Interviewer: At the heart of this site is an arginine, on a helix and right beside a proline. It belongs to an ArsR family transcriptional regulator from Bacillales, and the binder is a nanobody.

The target sequence is: MENFECRNTEVVLEKFQVVTPIFQALGDENRQQIIMLLLESKQMNVTQITDKMEISRPAVSHHLKILRQAELIVSDRHGKEIFYSIIAGEFLKQVKDLLQAIESNY

The starting nanobody is: EVQLVESGGGQVETGGSLRLSCQASGSTSDIEAYAWFRQRPGKEREFVATIDLDDDKTTYGSSVKGRFTISRDNAKSTVYLQMNSLKPEDTAVYYCYAMEGDDDSWGQGTQVTVSS

The two are predicted to dock like this:
Amino acid sequence: MENFECRNTEVVLEKFQVVTPIFQALGDENRQQIIMLLLESKQMNVTQITDKMEISRPAVSHHLKILRQAELIVSDRHGKEIFYSIIAGEFLKQVKDLLQAIESNY
Amino acid sequence: EVQLVESGGGQVETGGSLRLSCQASGSTSDIEAYAWFRQRPGKEREFVATIDLDDDKTTYGSSVKGRFTISRDNAKSTVYLQMNSLKPEDTAVYYCYAMEGDDDSWGQGTQVTVSS
């Protein structure tokens, strides 16, 4: 991010690209609920999450893939089970970096 | 390991009907649910319908409820999606999905195009 050709406005554009998946993933009420559940627990699998939600198990699994692709959660396979947990601090850091880049242009 | 192959996609006029099929093969005895998802142009993949294999309970996405019906034939290891009263906004790639505990399997998808 620090080469000479990457001026403040180009840095802002790159930071937008980094955070775009985060905003897209968090713009859904079910995904917000999943994040809340994972903030309260160290890790959960699809069954545990589904037991606390009002949507189908396949829909939960799909939402988890969206959150994982946005790097908001990680998966860890324990045998045949996959457990999910939050990547602590990463999305906050990325959003903070965008805000700092924007402020540097004013 | 489960393999899913969809068929029955194609072009249809608004108001028409299509029936999608999904043939499951491999180790199907541990499957707990089948589902259909779709991906409309420019949209993320979205849930369409599911059938729970324990009790055959069905659940539908709000945009298709009343128009689509999921069913299965256990003897053929096949799941179906009957799509009636089709609209242009139903145009999408439709994916078959199978759930085994925490594992899932996806088909390659079949294109449905609804013309106005």

How do they meet?

Designer: Every structure and change in binding here is a computational prediction, not an observation. Numbering runs sequentially along each chain, with no antibody scheme. The target's Arg57 pairs with Asp102 in the binder's CDR3, while its neighbour Pro58 nestles against the binder's Ala35, Phe37, Tyr97 and Met99. Around them, the binder's Glu44, Asp103 and Asp104 form salt bridges with the target's Arg31, Arg77 and Lys65, respectively.

Interviewer: True or false: Glu32 to Asp with Ala33 to Asp, in CDR1, makes the nanobody a weaker binder.

Designer: False, it is predicted to become much stronger, and this design is now the running best. Glu32 only grazes the target's Arg57, and Ala33 has no steady partner. Both aspartates form salt bridges with Arg57, and Asp33 also rests on Pro58. The binder's Glu100 gains a bridge to the target's Lys80. Surrounding the arginine with negative charge probably helps, though the edits share the credit.

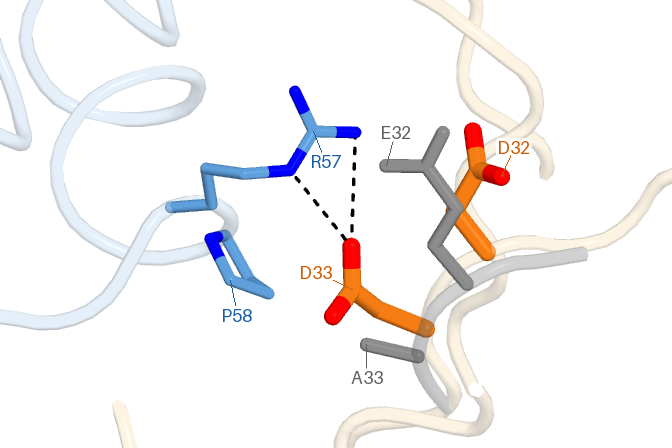
Glu32 to Asp and Ala33 to Asp by the target's Arg57 and Pro58, with old side chains gray, new ones orange and target residues blue. Each close-up shows one of several predicted models, with close polar atoms joined by dashes; the text counts only contacts that most of the models share.

Interviewer: Is Asp32 to Glu with Ala35 to Gly expected to enhance or reduce affinity?

Designer: It is expected to reduce it sharply. Asp32 bridges to the target's Arg57 and Ala35 touches Pro58, but the variant has no reliable placement. Glycine removes a methyl group and loosens the backbone, which may matter, though neither edit is isolated.

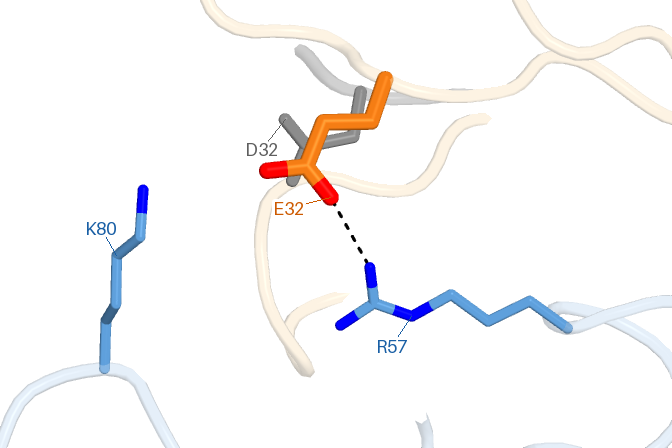
Asp32 to Glu, with the target's Arg57 and Lys80.

Interviewer: If you tried Met99 to Lys and Asp102 to Tyr in CDR3, what would you anticipate?

Designer: A steep decline in predicted binding. Met99 lies against the target's Val46, Arg57, Pro58 and Ser61, while Asp102 pairs with Arg57 and hydrogen-bonds to the backbone of Lys80 and Ile82. The variant's position is uncertain, plausibly because it adds positive charge beside the arginine while removing negative charge.

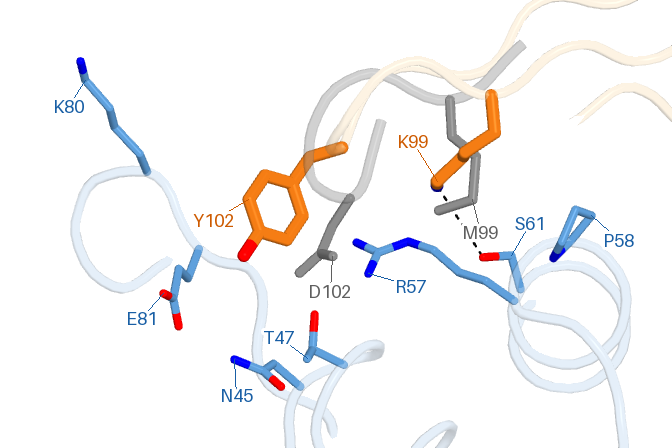
Met99 to Lys and Asp102 to Tyr among target residues including Arg57, Pro58 and Glu81.

Interviewer: Is Asp103 to Ile an improvement or a regression over the running best?

Designer: A predicted improvement, and it carries forward. Asp103 has a salt bridge with the target's Arg77, whereas isoleucine packs against Arg77, Lys80 and Ile82. Arginine and lysine have long hydrocarbon stems, and covering these seems worth more here than the charge pair.

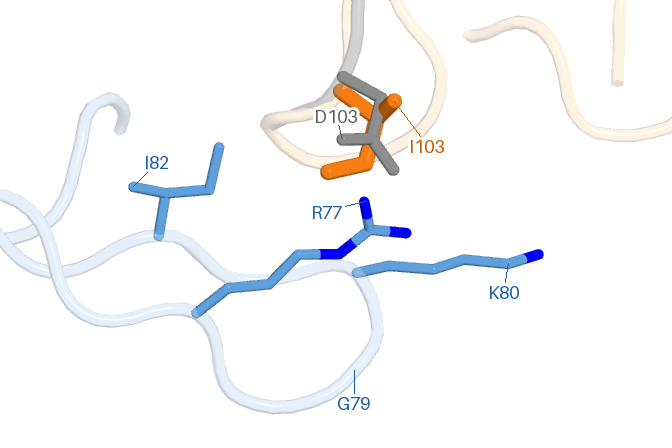
Asp103 to Ile beside the target's Arg77, Lys80 and Ile82.

Interviewer: True or false: Asp32 to Phe weakens binding.

Designer: True, the predicted weakening is large. In the running best Asp32 now just brushes the target's Arg57, and phenylalanine finds no stable partner. So faint a contact doesn't explain the loss, though nearby charge or loop shape might.

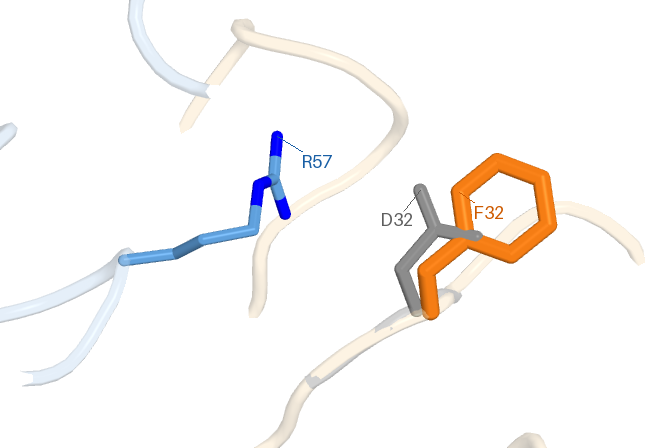
Asp32 to Phe, with the target's Arg57.

Interviewer: Should Glu100 to Asp with Asp102 to Leu raise or lower affinity?

Designer: It is expected to lower it greatly, and no trustworthy complex emerges. Glu100 lies along the target's Lys80 and pairs with its charge, which a shorter acid may struggle to do. Leucine cannot reproduce Asp102's salt bridge to Arg57 or its side-chain hydrogen bonding. Either could be responsible.

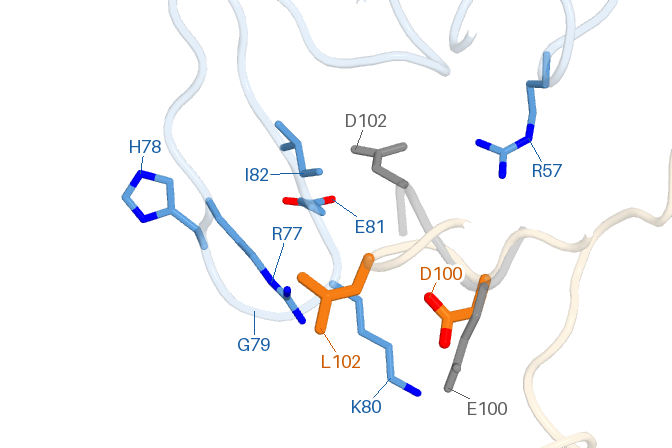
Glu100 to Asp and Asp102 to Leu, laid onto the earlier design's pose, near the target's Arg57, Lys80 and Ile82.

Interviewer: What would you anticipate from Asp52 to Asn in CDR2?

Designer: Essentially no change in predicted binding, so the running best stays. Neither residue holds a steady contact with the target, and this charge appears dispensable.

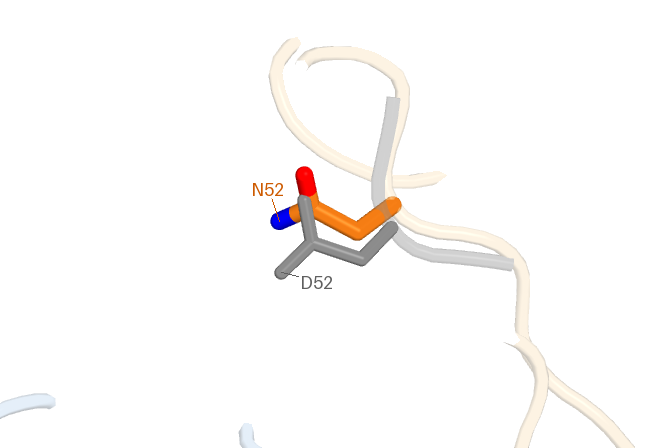
Asp52 to Asn, with no target residue close enough to draw.

Interviewer: Do Asp30 to Tyr, Asp33 to Arg and Tyr97 to Arg together make an improvement or a regression?

Designer: A major predicted regression. Asp30 and Asp33 pair with the target's Lys80 and Arg57, respectively, and Tyr97 touches Pro58 and hydrogen-bonds to Ser61. The variant has no dependable pose. Swapping acids away and bringing arginines to a positive surface probably causes repulsion.

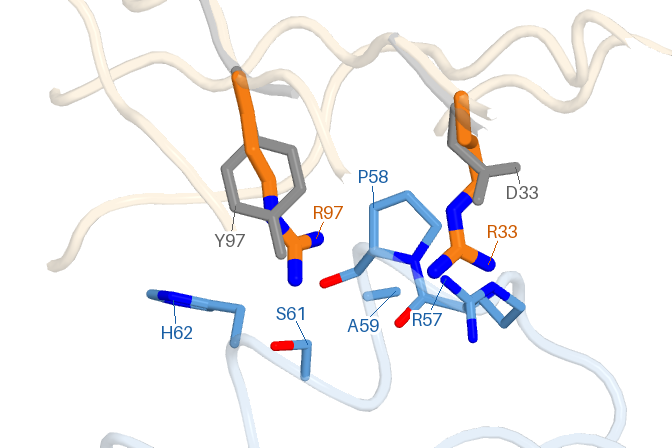
Asp33 to Arg and Tyr97 to Arg, laid onto the earlier design's pose, by the target's Arg57, Pro58 and Ser61.

Interviewer: True or false: Asp30 to Gln with Met99 to Tyr gives a weaker binder.

Designer: True, far weaker in the model. Gln30 gives up the bridge to the target's Lys80, and Tyr99 keeps methionine's contacts with Arg57 and Ser61 but misses Pro58. The binder's Thr50 also leaves Pro58, and its Glu100 leaves Lys80. New contacts, from Asp52 to the target's Arg57 and Asp33 to Pro58, apparently cannot compensate.

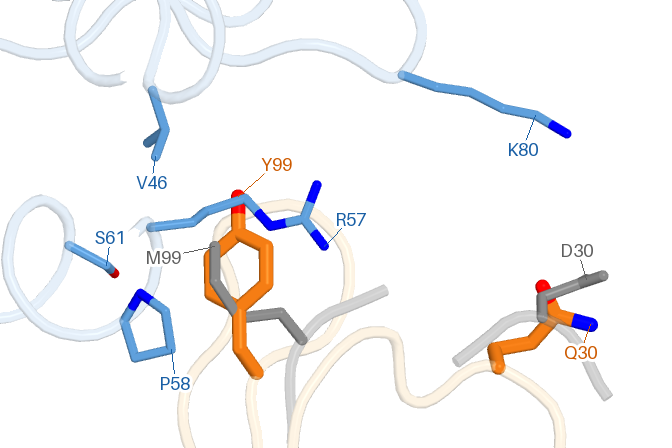
Asp30 to Gln and Met99 to Tyr, with target residues including Arg57, Pro58 and Lys80.

Interviewer: Is combining Thr50 to Ile, Asp102 to Val and Asp104 to Gln expected to enhance or reduce affinity?

Designer: To reduce it heavily, by the prediction. Beforehand, Thr50 sits against the target's Pro58, Asp102 holds Arg57 and the Ile82 backbone, and Asp104 skims Ser61. Afterwards the binder cannot be placed with confidence. Losing Asp102 is again a suspect, but the other edits cloud that reading.

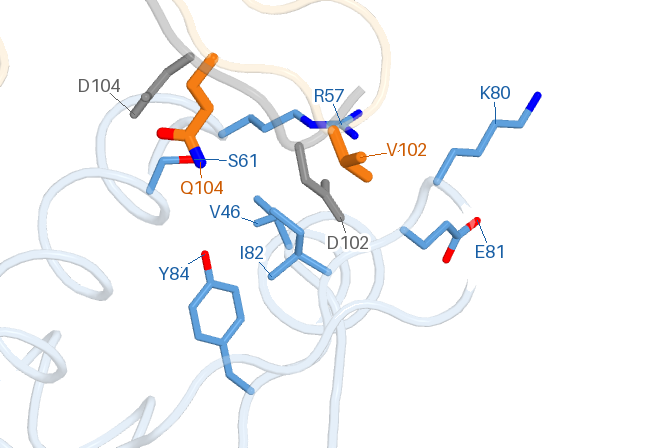
Asp102 to Val and Asp104 to Gln near the target's Arg57, Ser61 and Ile82.

Interviewer: If you tried Asp33 to Phe, what would you expect?

Designer: A decline in predicted binding. The ring packs against the target's Arg57 and Pro58, but the salt bridge to Arg57 is gone. The binder's Met99 also loses the target's Ser61, and its Glu44 comes close to the like-charged Asp28. Charge seems more useful than bulk at this position.

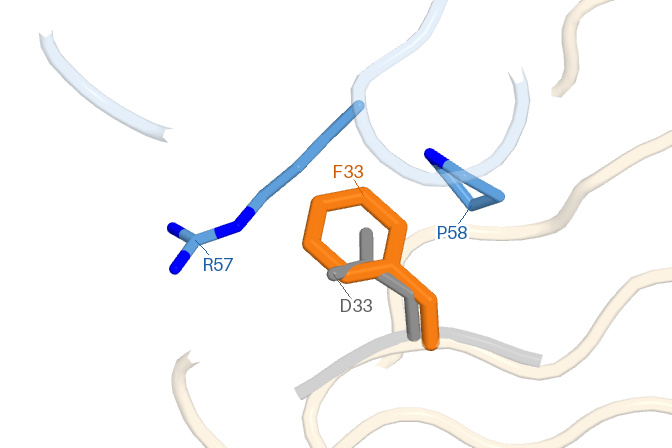
Asp33 to Phe beside the target's Arg57 and Pro58.

Interviewer: Is Asp104 to Asn a step up or down from the running best?

Designer: A predicted step down. Asparagine turns a glancing contact with the target's Ser61 into a hydrogen bond, which alone wouldn't explain a loss. The missing charge may, since Asp104 pairs with the target's Lys65 in the starting design.

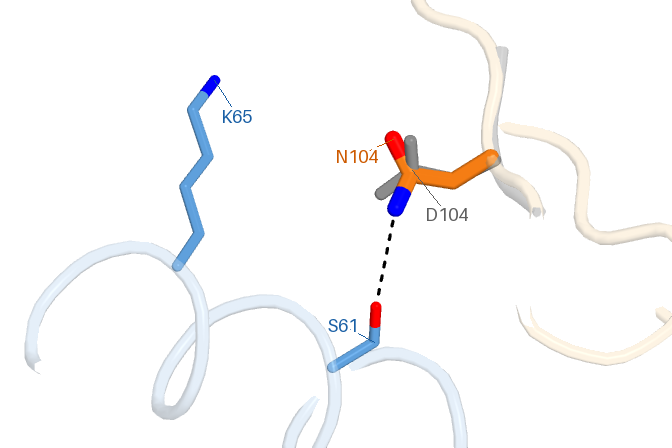
Asp104 to Asn, with the target's Ser61 and Lys65.

Interviewer: True or false: Asp52 to Asn, Thr58 to Ile and Tyr97 to Phe together weaken the binder.

Designer: False, it is predicted to bind more strongly, and all three edits enter the running best. The binder's positions 52 and 58 have no steady target contact before or after. Phe97 stays on the target's Pro58 without the hydrogen bond to Ser61, and the binder's Asp33 gains packing on Pro58. A less polar setting may suit the proline, but the gain can't be assigned to one edit.

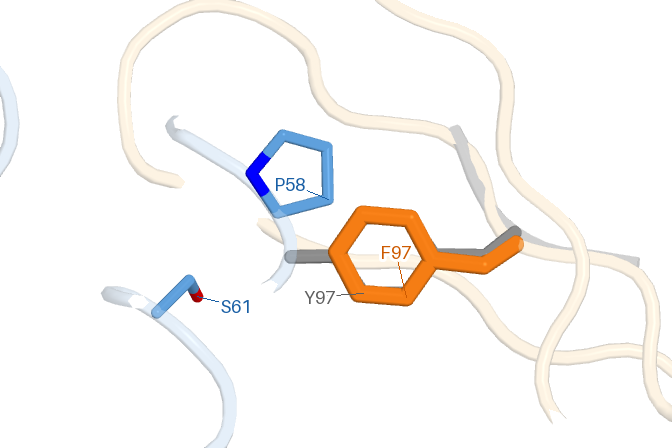
Tyr97 to Phe by the target's Pro58 and Ser61.

Interviewer: Would Asp32 to Glu, Gly101 to Val and Ile103 to Ala enhance or reduce affinity?

Designer: A large reduction is expected. Glu32 firms a faint touch on the target's Arg57 into a salt bridge, and Val101 keeps glycine's backbone bond to Arg57 while reaching Lys80 and Glu81. But Ala103 loses isoleucine's whole patch, Glu100 lets go of the target's Lys80, and Met99 slips off Pro58. Those losses likely outweigh the additions.

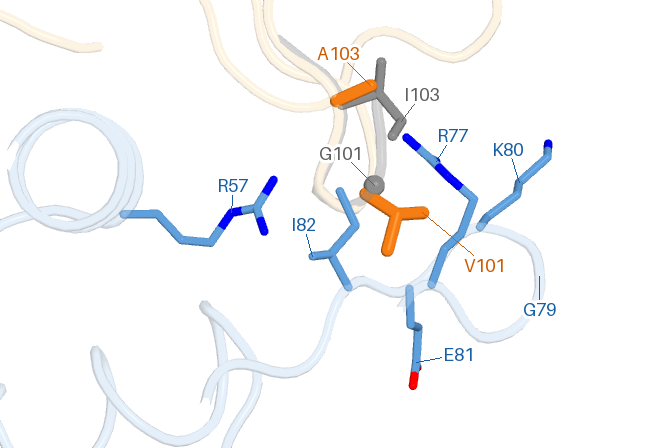
Gly101 to Val and Ile103 to Ala, with target residues including Arg57, Arg77, Lys80 and Ile82.

Interviewer: What do you anticipate from Asn52 to Ser, Phe97 to Tyr and Ile103 to Asp?

Designer: A decline in computed binding. Position 52 remains without a partner, and Tyr97 recovers its bond to the target's Ser61. Asp103 regains the Arg77 bridge at the expense of packing, and Glu100 no longer lies against the target's Lys80. This fits the earlier preference for isoleucine at 103, though the other edits may contribute.

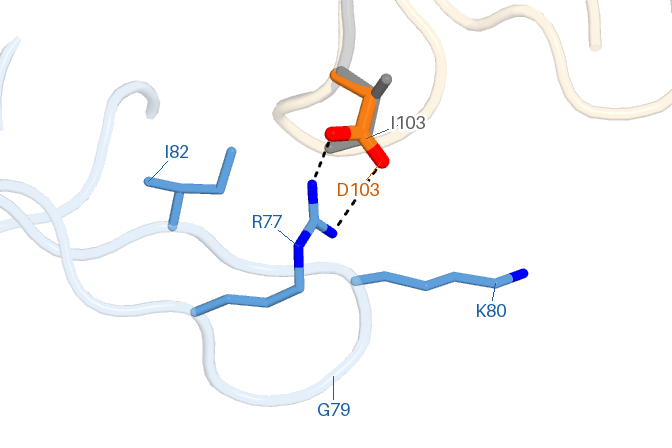
Ile103 to Asp beside the target's Arg77, Lys80 and Ile82.

Interviewer: Is Thr50 to Ile alone an improvement or a regression?

Designer: A severe predicted regression. Threonine, in CDR2, rests on the target's Pro58, and with isoleucine no convincing pose remains. The larger side chain may not fit, or the hydroxyl may matter. This edit could also have been enough to spoil the earlier design containing it.

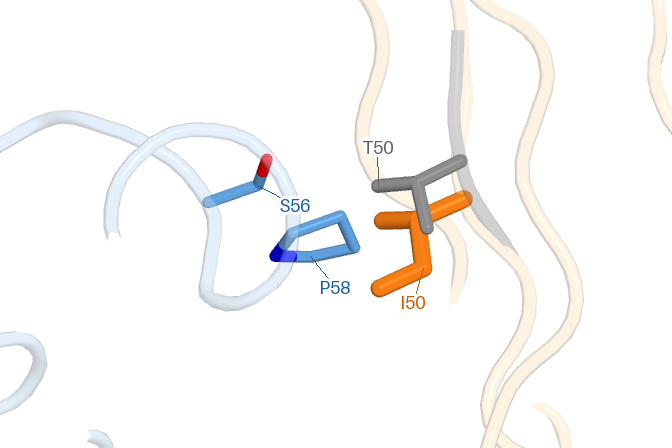
Thr50 to Ile near the target's Ser56 and Pro58.

Interviewer: True or false: Asp55 to Asn makes a weaker binder.

Designer: False; predicted binding barely shifts, and the edit isn't kept. This CDR2 position has no lasting target contact either way, so its charge seems to matter little.

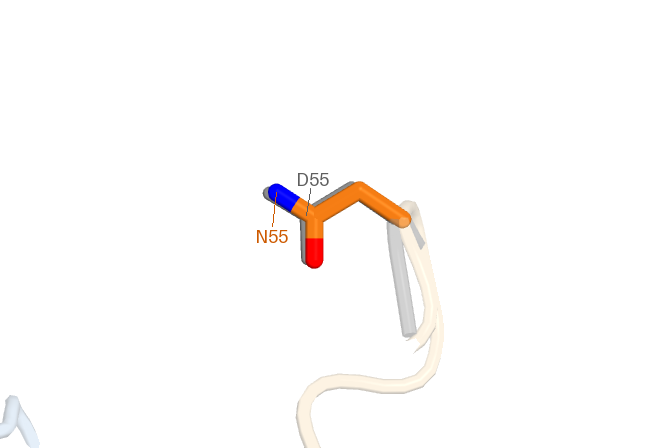
Asp55 to Asn, with no target residue near enough to show.

Interviewer: Is Gly101 to Ala with Asp104 to Leu expected to enhance or reduce affinity?

Designer: It is expected to reduce it substantially. Ala101 loses the backbone hydrogen bond to the target's Arg57, and Leu104 trades a salt bridge with Lys65 for light touches on Ser61 and Lys65. The binder's Glu100 and Asp102 also part from the target's Lys80 and Val46, respectively, suggesting that CDR3 is unsettled.

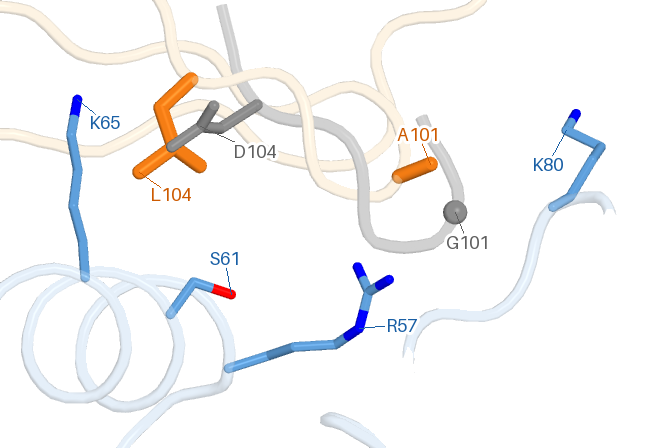
Gly101 to Ala and Asp104 to Leu, with the target's Arg57, Ser61, Lys65 and Lys80.

Interviewer: If you tried Asp32 to Ser, Phe97 to Tyr and Gly101 to Ile, what would you anticipate?

Designer: A large decline in predicted binding. Ser32 and Tyr97 add hydrogen bonds to the target's Arg57 and Ser61, respectively, and Ile101 keeps its backbone bond while touching Lys80. Yet the binder's Thr50 comes off Pro58 and its Glu100 stops packing on Lys80. That second loss accompanies every replacement of Gly101, hinting that the loop needs glycine, though none comes alone.

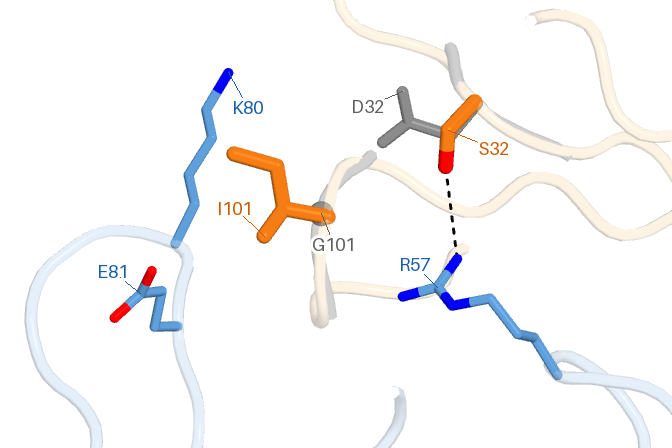
Asp32 to Ser and Gly101 to Ile near the target's Arg57, Lys80 and Glu81.

Interviewer: Which design is best overall?

Designer: The one carrying Glu32 to Asp, Ala33 to Asp, Asp52 to Asn, Thr58 to Ile, Tyr97 to Phe and Asp103 to Ile. It is predicted to bind far better than the start, with a confidently modelled interface.

Its sequence is: EVQLVESGGGQVETGGSLRLSCQASGSTSDIDDYAWFRQRPGKEREFVATINLDDDKITYGSSVKGRFTISRDNAKSTVYLQMNSLKPEDTAVYYCFAMEGDIDSWGQGTQVTVSS

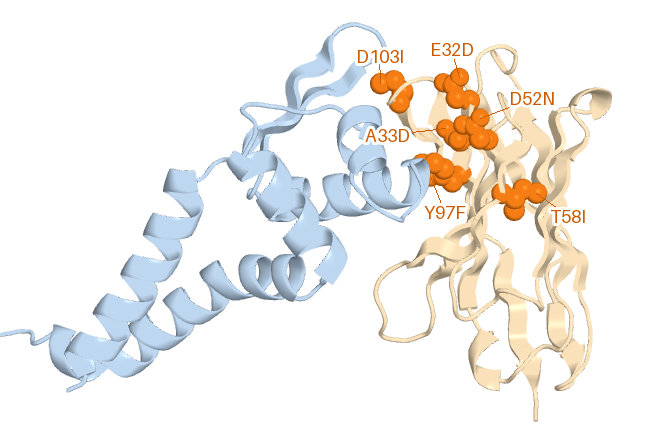
The whole final complex, target pale blue and binder pale orange, with side chains that differ from the start as orange spheres.

Interviewer: So what does this target want from a binder?

Designer: The predictions favor well-placed acids facing its positive residues: the binder's Asp33 and Asp102 for Arg57, Asp30 and Glu100 for Lys80, and Asp104 for Lys65, with Asp32 kept nearby. The exception is binder position 103, where hydrophobic isoleucine across the target's Arg77, Lys80 and Ile82 is preferred to a salt bridge. The target's Pro58 suits a snug, mostly nonpolar cradle of the binder's Ala35, Phe37, Thr50, Phe97 and Met99.

They disfavor an aromatic ring at binder position 32 or 33, isoleucine at 50 and neutralizing 104. Less certainly, since these edits come in combinations, they argue against positive charge near the target's Arg57 and against replacing the binder's Gly101 or Asp102.